The target site poses a mixed chemical problem. Greasy and aromatic side chains sit on a helix and a neighbouring strand, but charged groups of both signs lie among them. A binder has to cover the greasy parts while giving those charges suitable partners. The strand also offers backbone groups that can hydrogen-bond with a binder loop.

The target is a STAS/SEC14 domain-containing protein from Pontibacter, and the binder is a nanobody. The structures and binding outcomes below are all computed, not measured, and any of them could be mistaken. Numbering is sequential along each chain shown, not an antibody scheme.

Target sequence: MHLKQFLEEPVALKTAMGDVYFTLQQENDYTLAKWYGNITADDVVKASRTFLHFQRIYPCSKLLNDKSESTGDWQEANDWLEFEWVPAAVAAGLRCMAHIYSKSMITNFSEHDFLARPAPHLQLAEFTDLATAVKWLEQCEL

Starting nanobody: DVQLQESGGGLVQAGGSLRLSCAASGSILDLDIMGWWRQAPGKEREFVARIDDEGDIKLADSVKGRFTISIDSAENTLALQMNRLKPEDTAVYYCFALKGRMYWGQGTQVTVSS

Predicted structure:
Amino acid sequence: MHLKQFLEEPVALKTAMGDVYFTLQQENDYTLAKWYGNITADDVVKASRTFLHFQRIYPCSKLLNDKSESTGDWQEANDWLEFEWVPAAVAAGLRCMAHIYSKSMITNFSEHDFLARPAPHLQLAEFTDLATAVKWLEQCEL
Amino acid sequence: DVQLQESGGGLVQAGGSLRLSCAASGSILDLDIMGWWRQAPGKEREFVARIDDEGDIKLADSVKGRFTISIDSAENTLALQMNRLKPEDTAVYYCFALKGRMYWGQGTQVTVSS
Repeated sequence: MHLKQFLEEPVALKTAMGDVYFTLQQENDYTLAKWYGNITADDVVKASRTFLHFQRIYPCSKLLNDKSESTGDWQEANDWLEFEWVPAAVAAGLRCMAHIYSKSMITNFSEHDFLARPAPHLQLAEFTDLATAVKWLEQCEL
Repeated sequence: DVQLQESGGGLVQAGGSLRLSCAASGSILDLDIMGWWRQAPGKEREFVARIDDEGDIKLADSVKGRFTISIDSAENTLALQMNRLKPEDTAVYYCFALKGRMYWGQGTQVTVSS
């Protein structure tokens, strides 16, 4: 019964050139979103809408959002993420979200791109270490 | 877990100076990065300055030449010296640290009056 409530295979989004830039898959205790390559604000909006579509079908309270293999500037998406995406994700059952960044993102900070905006009703944390992020997410209280 | 506590905020006239401090619960020298972000009312959080474990410093363009970041290992504190303050510097200033995870202080208010 629970197996029919999961994505059977990862979802992948591709650029016009055919390169995967975003994947979404379910683990036992959390959803895993991964980003690859140079990411634009339009890419963020498209992938985040794709997340909402599947989150509504297969709700999960915990999201691991791994940006460690991506680059780019998506600051133009930040208003939409804060005012449209976050409320919709919370309404669809999301409660805890871990962001994973590369060390180079942190050591070469962009004034606008590193830290998430406020996200009411979500527990958020930022990491550069995958194991630490997973442990925090598994221990996150709903 | 790392606990961070800011101090030194307050009200200052434009052109004045303030020095912020951030105390860490563990040895500050064991952290990978420490620094400061700020948030003005109704605006998103903005990067100010950071120093890493090799001593490399990055400052936001808006504060270069006015702000200095440093570590006081004897006091186990991070400092932000803010000179030639402008009303645009008015914000809550948050200390942050990185050690596998980002840790944040609760913030200290800086208000610059004209």

In the starting model, the binder's Ile33 and Arg50 met the target's helix around Ile106 and Thr107. In the third binding loop (CDR3), Leu98, Arg101 and Met102 covered Ile106, Phe127 and Thr128, while the backbones of Gly100 and Met102 hydrogen-bonded with those of Thr128 and Glu126. On the framework, Glu44 formed a salt bridge with the target's Arg117.

## Variant 1: p.Lys99Asp + p.Arg101Glu

Both substitutions sat in CDR3 and swapped a positive charge for a negative one. Lys99 had no steady contact with the target, while Arg101 lay against Phe127.

Predicted affinity fell sharply, and the working design stayed unchanged. The model gave no reliable placement for either new side chain, so contacts cannot explain the drop. The double charge reversal may have suited this surface poorly, but the two effects cannot be separated here.

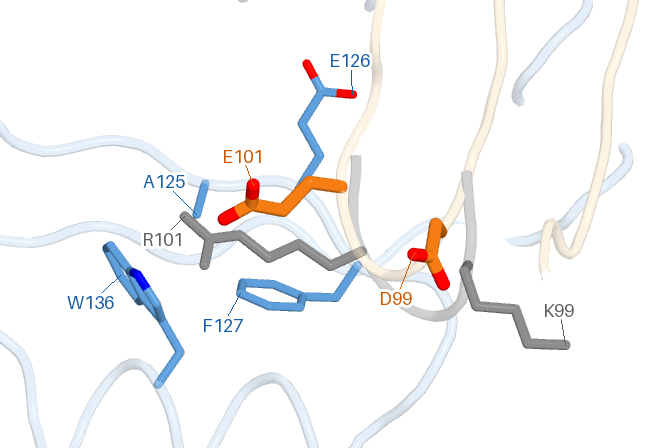
p.Lys99Asp + p.Arg101Glu, with old side chains in gray, new ones in orange, and the target's Ala125, Glu126, Phe127 and Trp136 in blue. The close-ups each come from a single predicted structure, whose polar contacts are dashed; the description keeps to bonds found in a majority of the models.

## Variant 2: p.Lys58Ser + p.Gly100Thr

Lys58, in the second binding loop (CDR2), used its side chain to hydrogen-bond to the backbone of the target's Asn108. Gly100, in CDR3, paired backbone to backbone with Thr128.

This variant was predicted to bind much worse and was set aside. Again the model offered no trustworthy pose. Serine is shorter than lysine and uncharged, and threonine adds bulk where glycine had none; either change could have contributed.

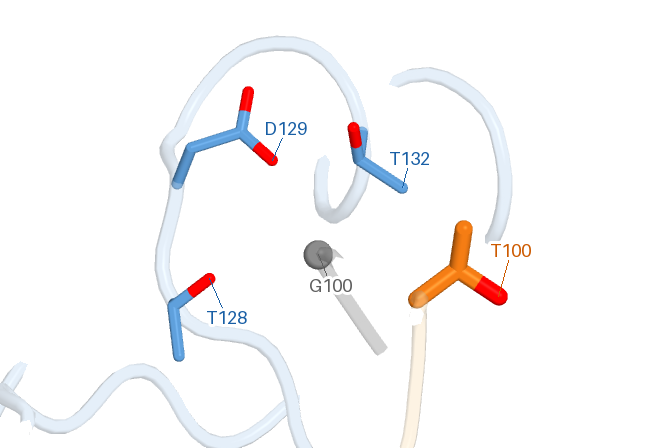
Close-up of p.Gly100Thr near the target's Thr128, Asp129 and Thr132.

## Variant 3: p.Met102Ile

Met102, in CDR3, touched the target's Ile106, Phe114 and Glu126, and its backbone hydrogen-bonded with that of Glu126.

Predicted affinity rose, so Ile102 entered the working design. Isoleucine kept the backbone pairing and the contacts with Ile106 and Glu126 but gave up Phe114. Nearby, the binder's Arg45 gained a salt bridge with Asp113, while Glu44 lost its contact with Arg117. A compact greasy side chain probably still suits Ile106, though the contacts do not fully account for the gain.

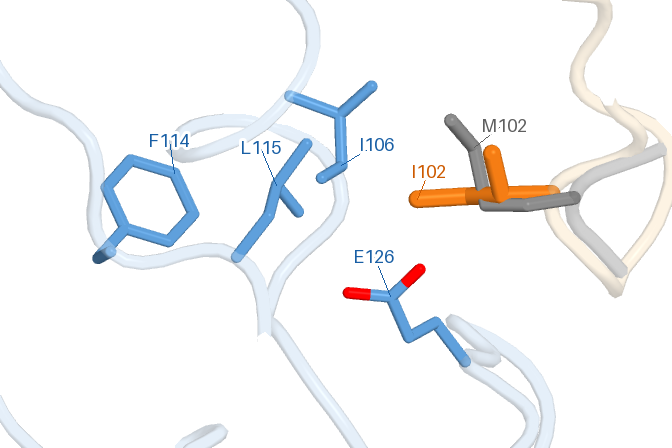
Close-up of p.Met102Ile beside the target's Ile106, Phe114, Leu115 and Glu126.

## Variant 4: p.Asp32Glu + p.Ile33Met

These neighbours sit in the first binding loop (CDR1). Asp32 formed a salt bridge with the target's Lys103, and Ile33 rested on Ile106 and Thr107.

The pair was predicted to bind better, and both substitutions were carried forward with Ile102. Glu32 preserved the salt bridge, while Met33 only grazed Ile106. Other binder residues closed in: Phe47 on Thr107, Phe96 on Ile106 and Leu98 on Lys103. Arg45 lost its bonds to Asp113 and Ala116. The wider greasy contact may have helped, but neither substitution can claim the credit alone.

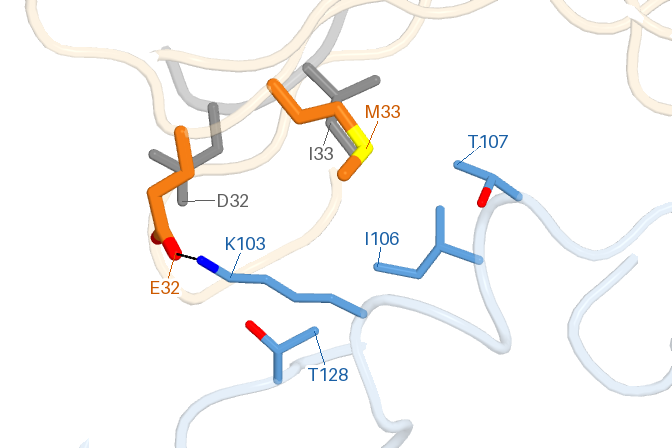
Close-up of p.Asp32Glu + p.Ile33Met with the target's Lys103, Ile106, Thr107 and Thr128.

## Variant 5: p.Arg101Met

Arg101 still lay against the target's Phe127. Methionine is also long and flexible, but it carries no charge.

This variant was predicted to bind worse, and Arg101 was kept. Met101 held on to Phe127 and even reached Trp136, but the whole pose shifted. Phe47 and Arg50 came away from Thr107, and Phe96 left Ile106. Greasy contact at position 101 evidently did not make up for the changes elsewhere; the missing positive charge may be part of the reason.

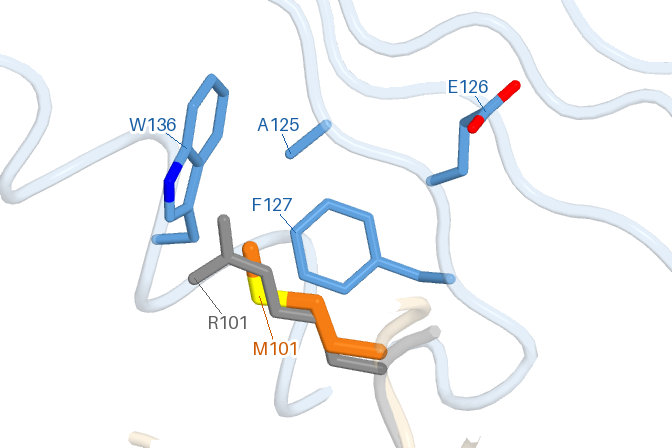
Close-up of p.Arg101Met facing the target's Ala125, Glu126, Phe127 and Trp136.

## Variant 6: p.Phe96Ile + p.Arg101Leu

Both residues belong to CDR3. Phe96 covered the target's Ile106, and Arg101 covered Phe127.

Predicted affinity dropped by a wide margin, leaving the working design as it was. No dependable pose came out of the model, so the new contacts are unknown. The pair removed an aromatic ring and a positive charge together, and this result cannot say which loss mattered more.

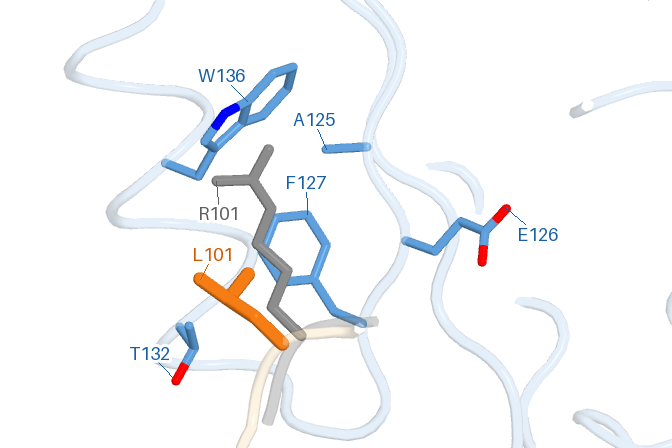
Close-up of p.Arg101Leu near the target's Ala125, Glu126, Phe127, Thr132 and Trp136.

## Variant 7: p.Arg101Tyr

Here Arg101, with its contact to the target's Phe127, was replaced by an aromatic residue. On paper, a tyrosine ring could rest against the phenylalanine.

The computed outcome was much worse, so the arginine remained. The model could not settle on a convincing placement for Tyr101, and the contacts therefore explain nothing. Tyrosine does lack arginine's positive charge, which it shares with the methionine tried before it.

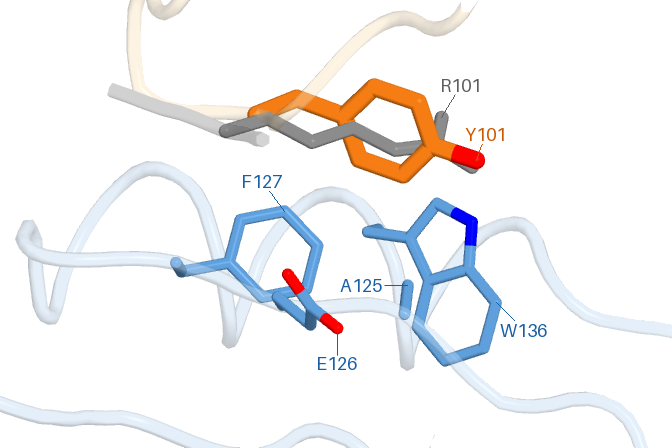
Close-up of p.Arg101Tyr with the target's Ala125, Glu126, Phe127 and Trp136.

## Variant 8: p.Phe96Glu

Phe96 was in contact with the target's Ile106. Glutamate replaced its greasy ring with a negative charge.

Predicted affinity fell heavily, and Phe96 stayed. Glu96 found no lasting partner on the target. Arg50 gained a side-chain hydrogen bond to the backbone of Thr107, but Glu32 lost its salt bridge with Lys103 and Phe47 lost Thr107. A charged side chain is probably a poor match for greasy Ile106.

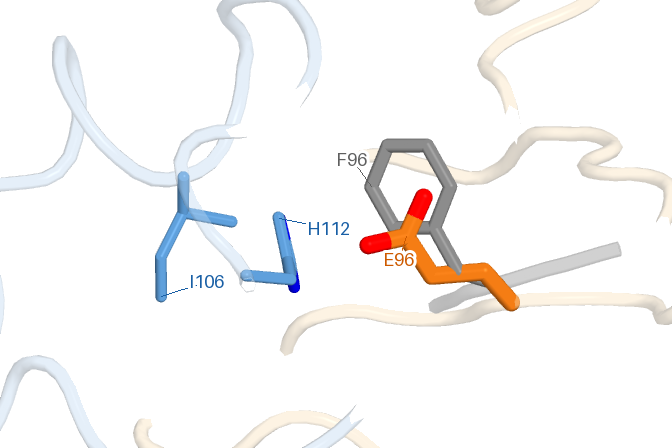
Close-up of p.Phe96Glu near the target's Ile106 and His112.

## Variant 9: p.Lys58Glu

In the working design, Lys58 rested on the target's Thr107. This substitution reversed its charge.

The variant was predicted to bind worse and was not adopted. Glu58 had only a marginal contact with Thr107. The binder's Glu44 lost its salt bridge with Arg117 and ended up near the like-charged Asp113, while Trp37 gained contacts with Thr107 and His112. The weaker local contact and poorer charge pairing are a plausible cause.

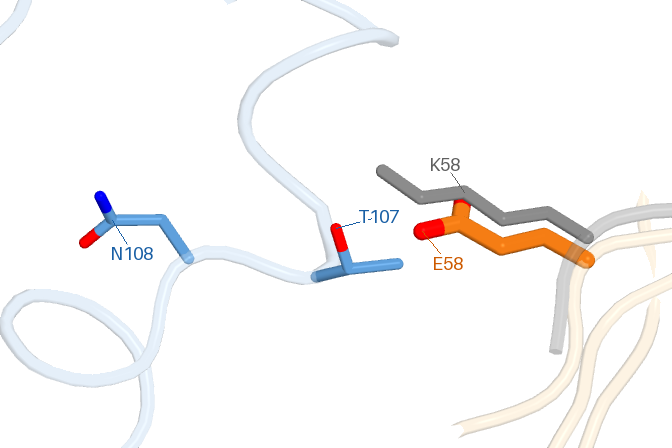
Close-up of p.Lys58Glu beside the target's Thr107 and Asn108.

## Variant 10: p.Glu32Thr

Glu32 formed the salt bridge with the target's Lys103. Threonine is smaller and has no charge.

Predicted affinity fell a long way, and Glu32 was retained. Thr32 made only slight contact with Lys103. Trp37 gained Thr107 and Glu44 gained a hydrogen bond to Gln75, but neither offset the drop. The likeliest reason is the loss of a negative charge opposite the lysine.

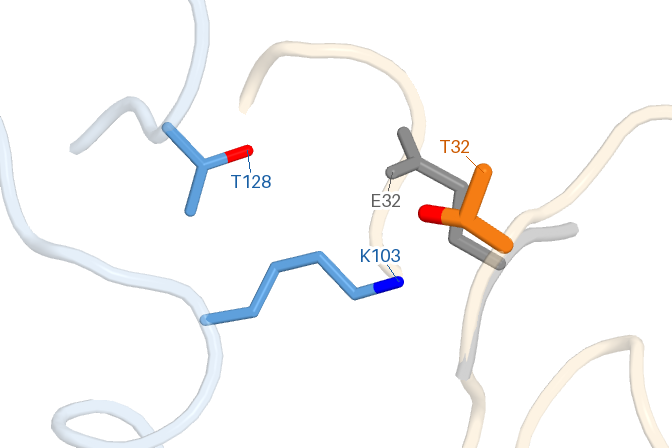
Close-up of p.Glu32Thr with the target's Lys103 and Thr128.

## Variant 11: p.Met33Leu + p.Gly100Glu

Met33 lightly touched the target's Ile106. Gly100 paired through its backbone with both Thr128 and Asp129.

The pair was predicted to bind far worse, so neither substitution went forward. The model gave no firm pose. Glu100 would bring both bulk and a negative charge close to Asp129, a likely source of trouble, but the effect of Leu33 remains unresolved.

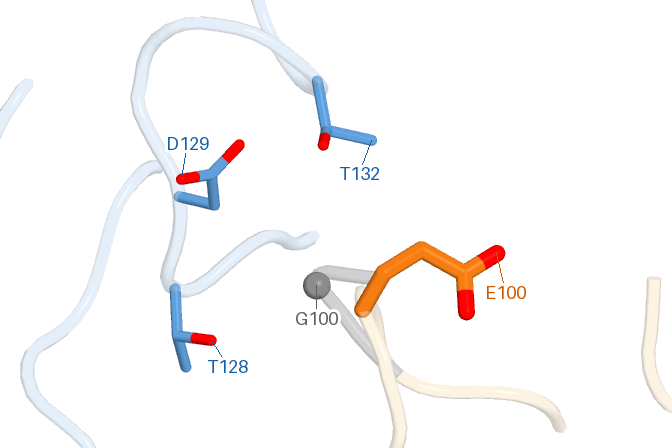
Close-up of p.Gly100Glu near the target's Thr128, Asp129 and Thr132.

## Variant 12: p.Ile102His

Ile102 covered the target's Ile106 and Glu126 while its backbone hydrogen-bonded with that of Glu126. Histidine brought a polar ring.

The predicted loss was large, and Ile102 stayed in place. With no reliable pose, it is unclear whether the backbone pairing survived. The polar ring may simply be a worse neighbour for Ile106 than a greasy side chain.

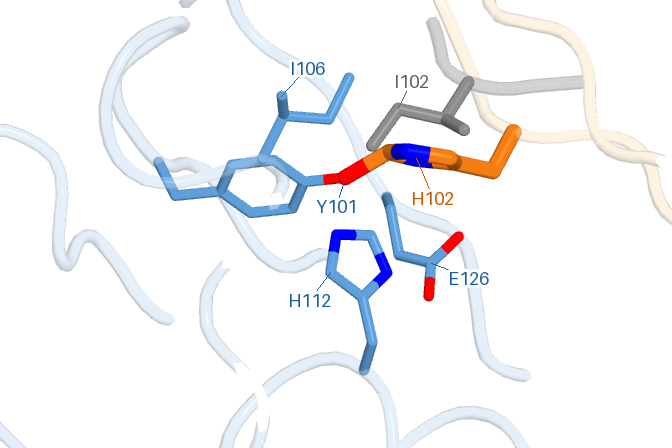
Close-up of p.Ile102His around the target's Tyr101, Ile106, His112 and Glu126.

## Variant 13: p.Leu98Asp

Leu98, in CDR3, touched the target's Lys103, Ile106 and Thr128. Aspartate gave up greasy surface for a negative charge.

Predicted affinity rose, and Asp98 joined Glu32, Met33 and Ile102 in the working design. Asp98 formed a salt bridge with Lys103 and a hydrogen bond to Thr128, while the contact with Ile106 disappeared. Ile102 also gained contact with Thr128. Here, pairing with the lysine's charge probably outweighed the lost greasy contact.

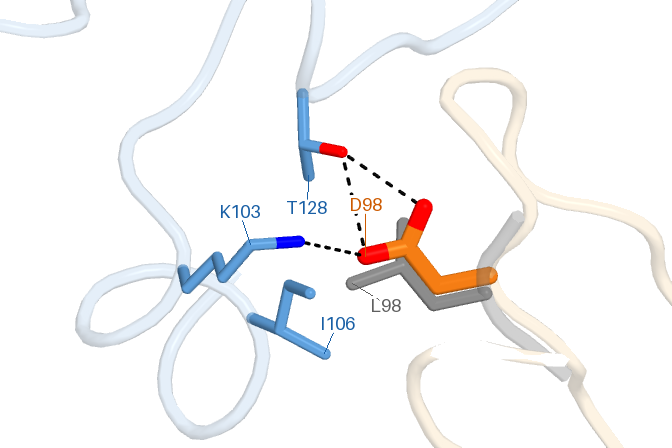
Close-up of p.Leu98Asp facing the target's Lys103, Ile106 and Thr128.

## Variant 14: p.Met33Phe

In the updated model, Met33 sat properly against the target's Ile106. Phenylalanine put a rigid aromatic ring in its place.

This variant was predicted to bind worse, and Met33 was kept. Phe33 moved to Lys103 instead of Ile106, and Asp98 lost its salt bridge with that same lysine. The bulkier ring may have disturbed the charge pairing.

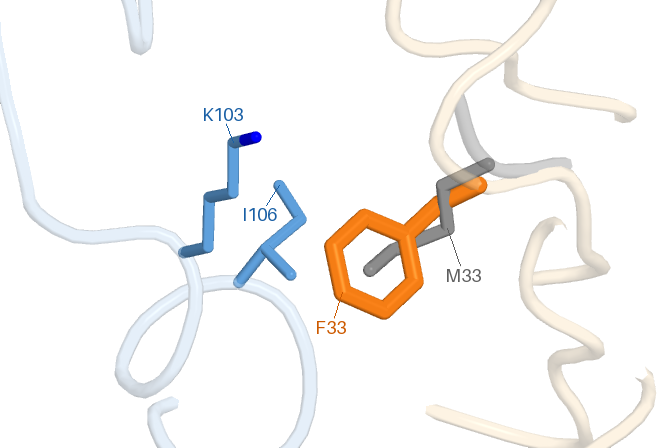
Close-up of p.Met33Phe with the target's Lys103 and Ile106.

## Variant 15: p.Met33Tyr + p.Asp98Asn

Met33 touched the target's Ile106, while Asp98 held Lys103 by a salt bridge and Thr128 by a hydrogen bond. Asparagine is close to aspartate in size but neutral.

Predicted affinity fell steeply, and both original residues remained. Tyr33 still reached Ile106, and Asn98 kept its hydrogen bond to Thr128, but the salt bridge with Lys103 was gone. So was Glu44's salt bridge with Arg117. Lost charge pairing fits the result, though the two substitutions were not tested apart.

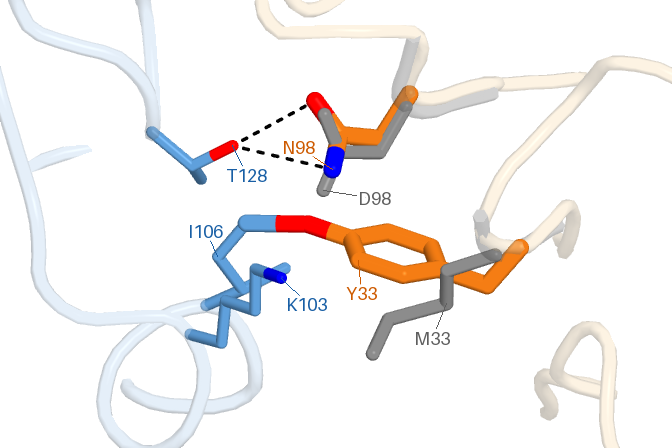
Close-up of p.Met33Tyr + p.Asp98Asn near the target's Lys103, Ile106 and Thr128.

## Variant 16: p.Gly100Ala

Gly100 paired backbone to backbone with the target's Thr128 and Asp129. Alanine is the smallest step up in size.

The variant was predicted to bind worse, so glycine stayed. The backbone hydrogen bonds survived, and Ala100 added contacts with Asp129 and Thr132, but Ile102 lost its contact with Thr128. Even this small increase in bulk may have been enough to disturb the neighbouring fit.

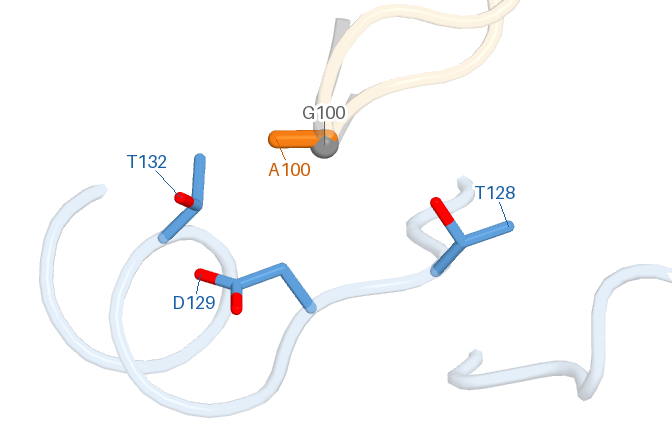
Close-up of p.Gly100Ala beside the target's Thr128, Asp129 and Thr132.

## Variant 17: p.Arg101Leu

Arg101 again lay against the target's Phe127, and this time leucine was introduced alone.

The outcome was much worse by prediction, and the working design did not change. Leu101 kept the contact with Phe127, but Glu44 lost its salt bridge with Arg117 and Ile102 lost Thr128. Touching Phe127 was therefore not sufficient. The missing positive charge could matter, although the model shows no salt bridge from Arg101.

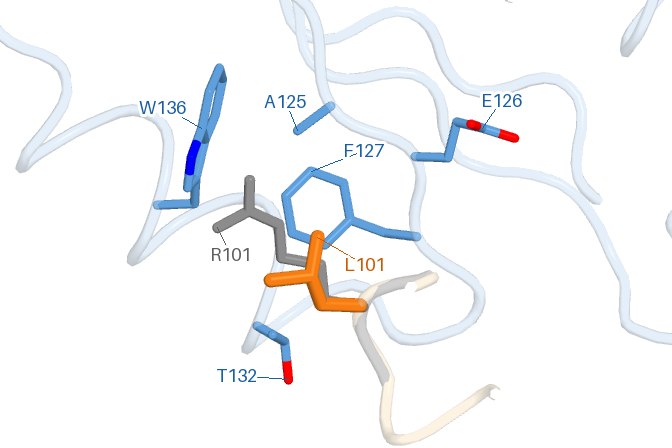
Close-up of p.Arg101Leu with the target's Ala125, Glu126, Phe127, Thr132 and Trp136.

## Variant 18: p.Arg101Glu

This substitution reversed the charge at Arg101, the residue in contact with the target's Phe127, and left Lys99 alone.

Predicted affinity fell substantially, and Arg101 was retained. Glu101 still met Phe127, yet Glu44's salt bridge with Arg117 was lost. A negative charge at position 101 thus looks unfavourable by itself, at least in this later design.

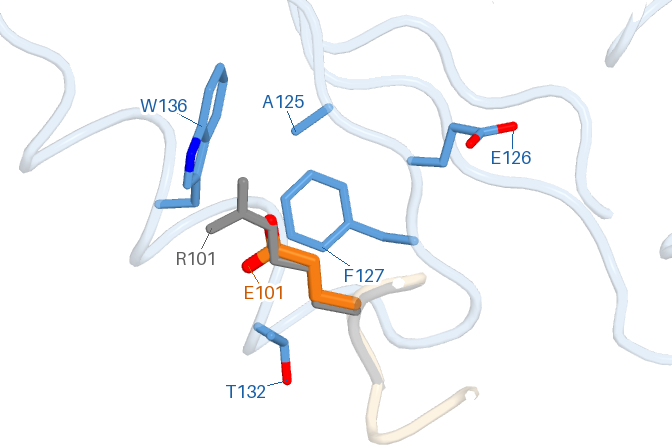
Close-up of p.Arg101Glu near the target's Ala125, Glu126, Phe127, Thr132 and Trp136.

## The resulting design

The best design overall carried p.Asp32Glu + p.Ile33Met + p.Leu98Asp + p.Met102Ile. It was predicted to bind far better than the starting nanobody, with a confidently modelled interface.

Final nanobody: DVQLQESGGGLVQAGGSLRLSCAASGSILDLEMMGWWRQAPGKEREFVARIDDEGDIKLADSVKGRFTISIDSAENTLALQMNRLKPEDTAVYYCFADKGRIYWGQGTQVTVSS

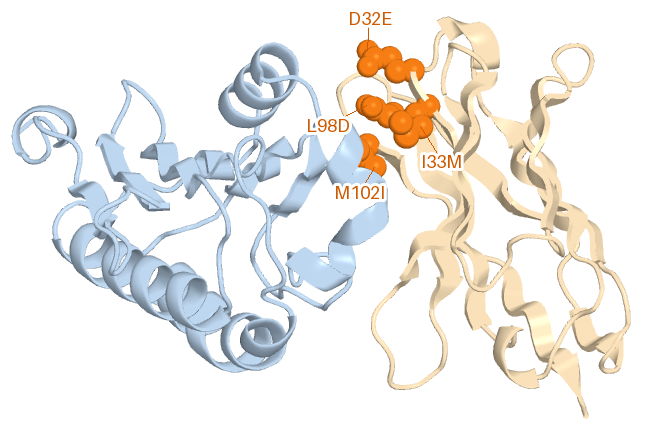
The whole final complex, with the target in pale blue, the binder in pale orange, and the side chains that differ from the start as orange spheres.

## What this target wants from a binder

The predictions favor negative charge facing the target's Lys103. Asp98 improved on leucine, and replacing Glu32 with threonine was costly. Whether glutamate is better than aspartate at position 32 is unknown, because it arrived together with Met33.

Around Ile106, they favor greasy side chains of the right shape. Isoleucine was preferred to methionine at position 102, and histidine fared badly. Position 96 should avoid glutamate and keep its phenylalanine; isoleucine was tried there only alongside a change at 101. Methionine is the safest choice at 33, since phenylalanine was worse, while leucine and tyrosine were tested only in pairs.

Position 100 is best left as glycine, whose backbone pairs with Thr128 and Asp129. Alanine alone was unfavourable, and the pairs containing threonine or glutamate did worse still. Position 101 calls for arginine: methionine, leucine, tyrosine and glutamate all lowered predicted affinity. Contact with Phe127 does not explain that preference, and a role for the positive charge is only an inference.

At the edge of the site, lysine at 58 is favored over glutamate, with serine unresolved because it was paired with another change. Glu44's salt bridge with Arg117 looks worth preserving, since it vanished in several weaker variants, but position 44 itself was never changed. Overall, the predictions favor matching the target's charges, covering Ile106 with greasy groups and keeping bulk away from the glycine turned toward Thr128.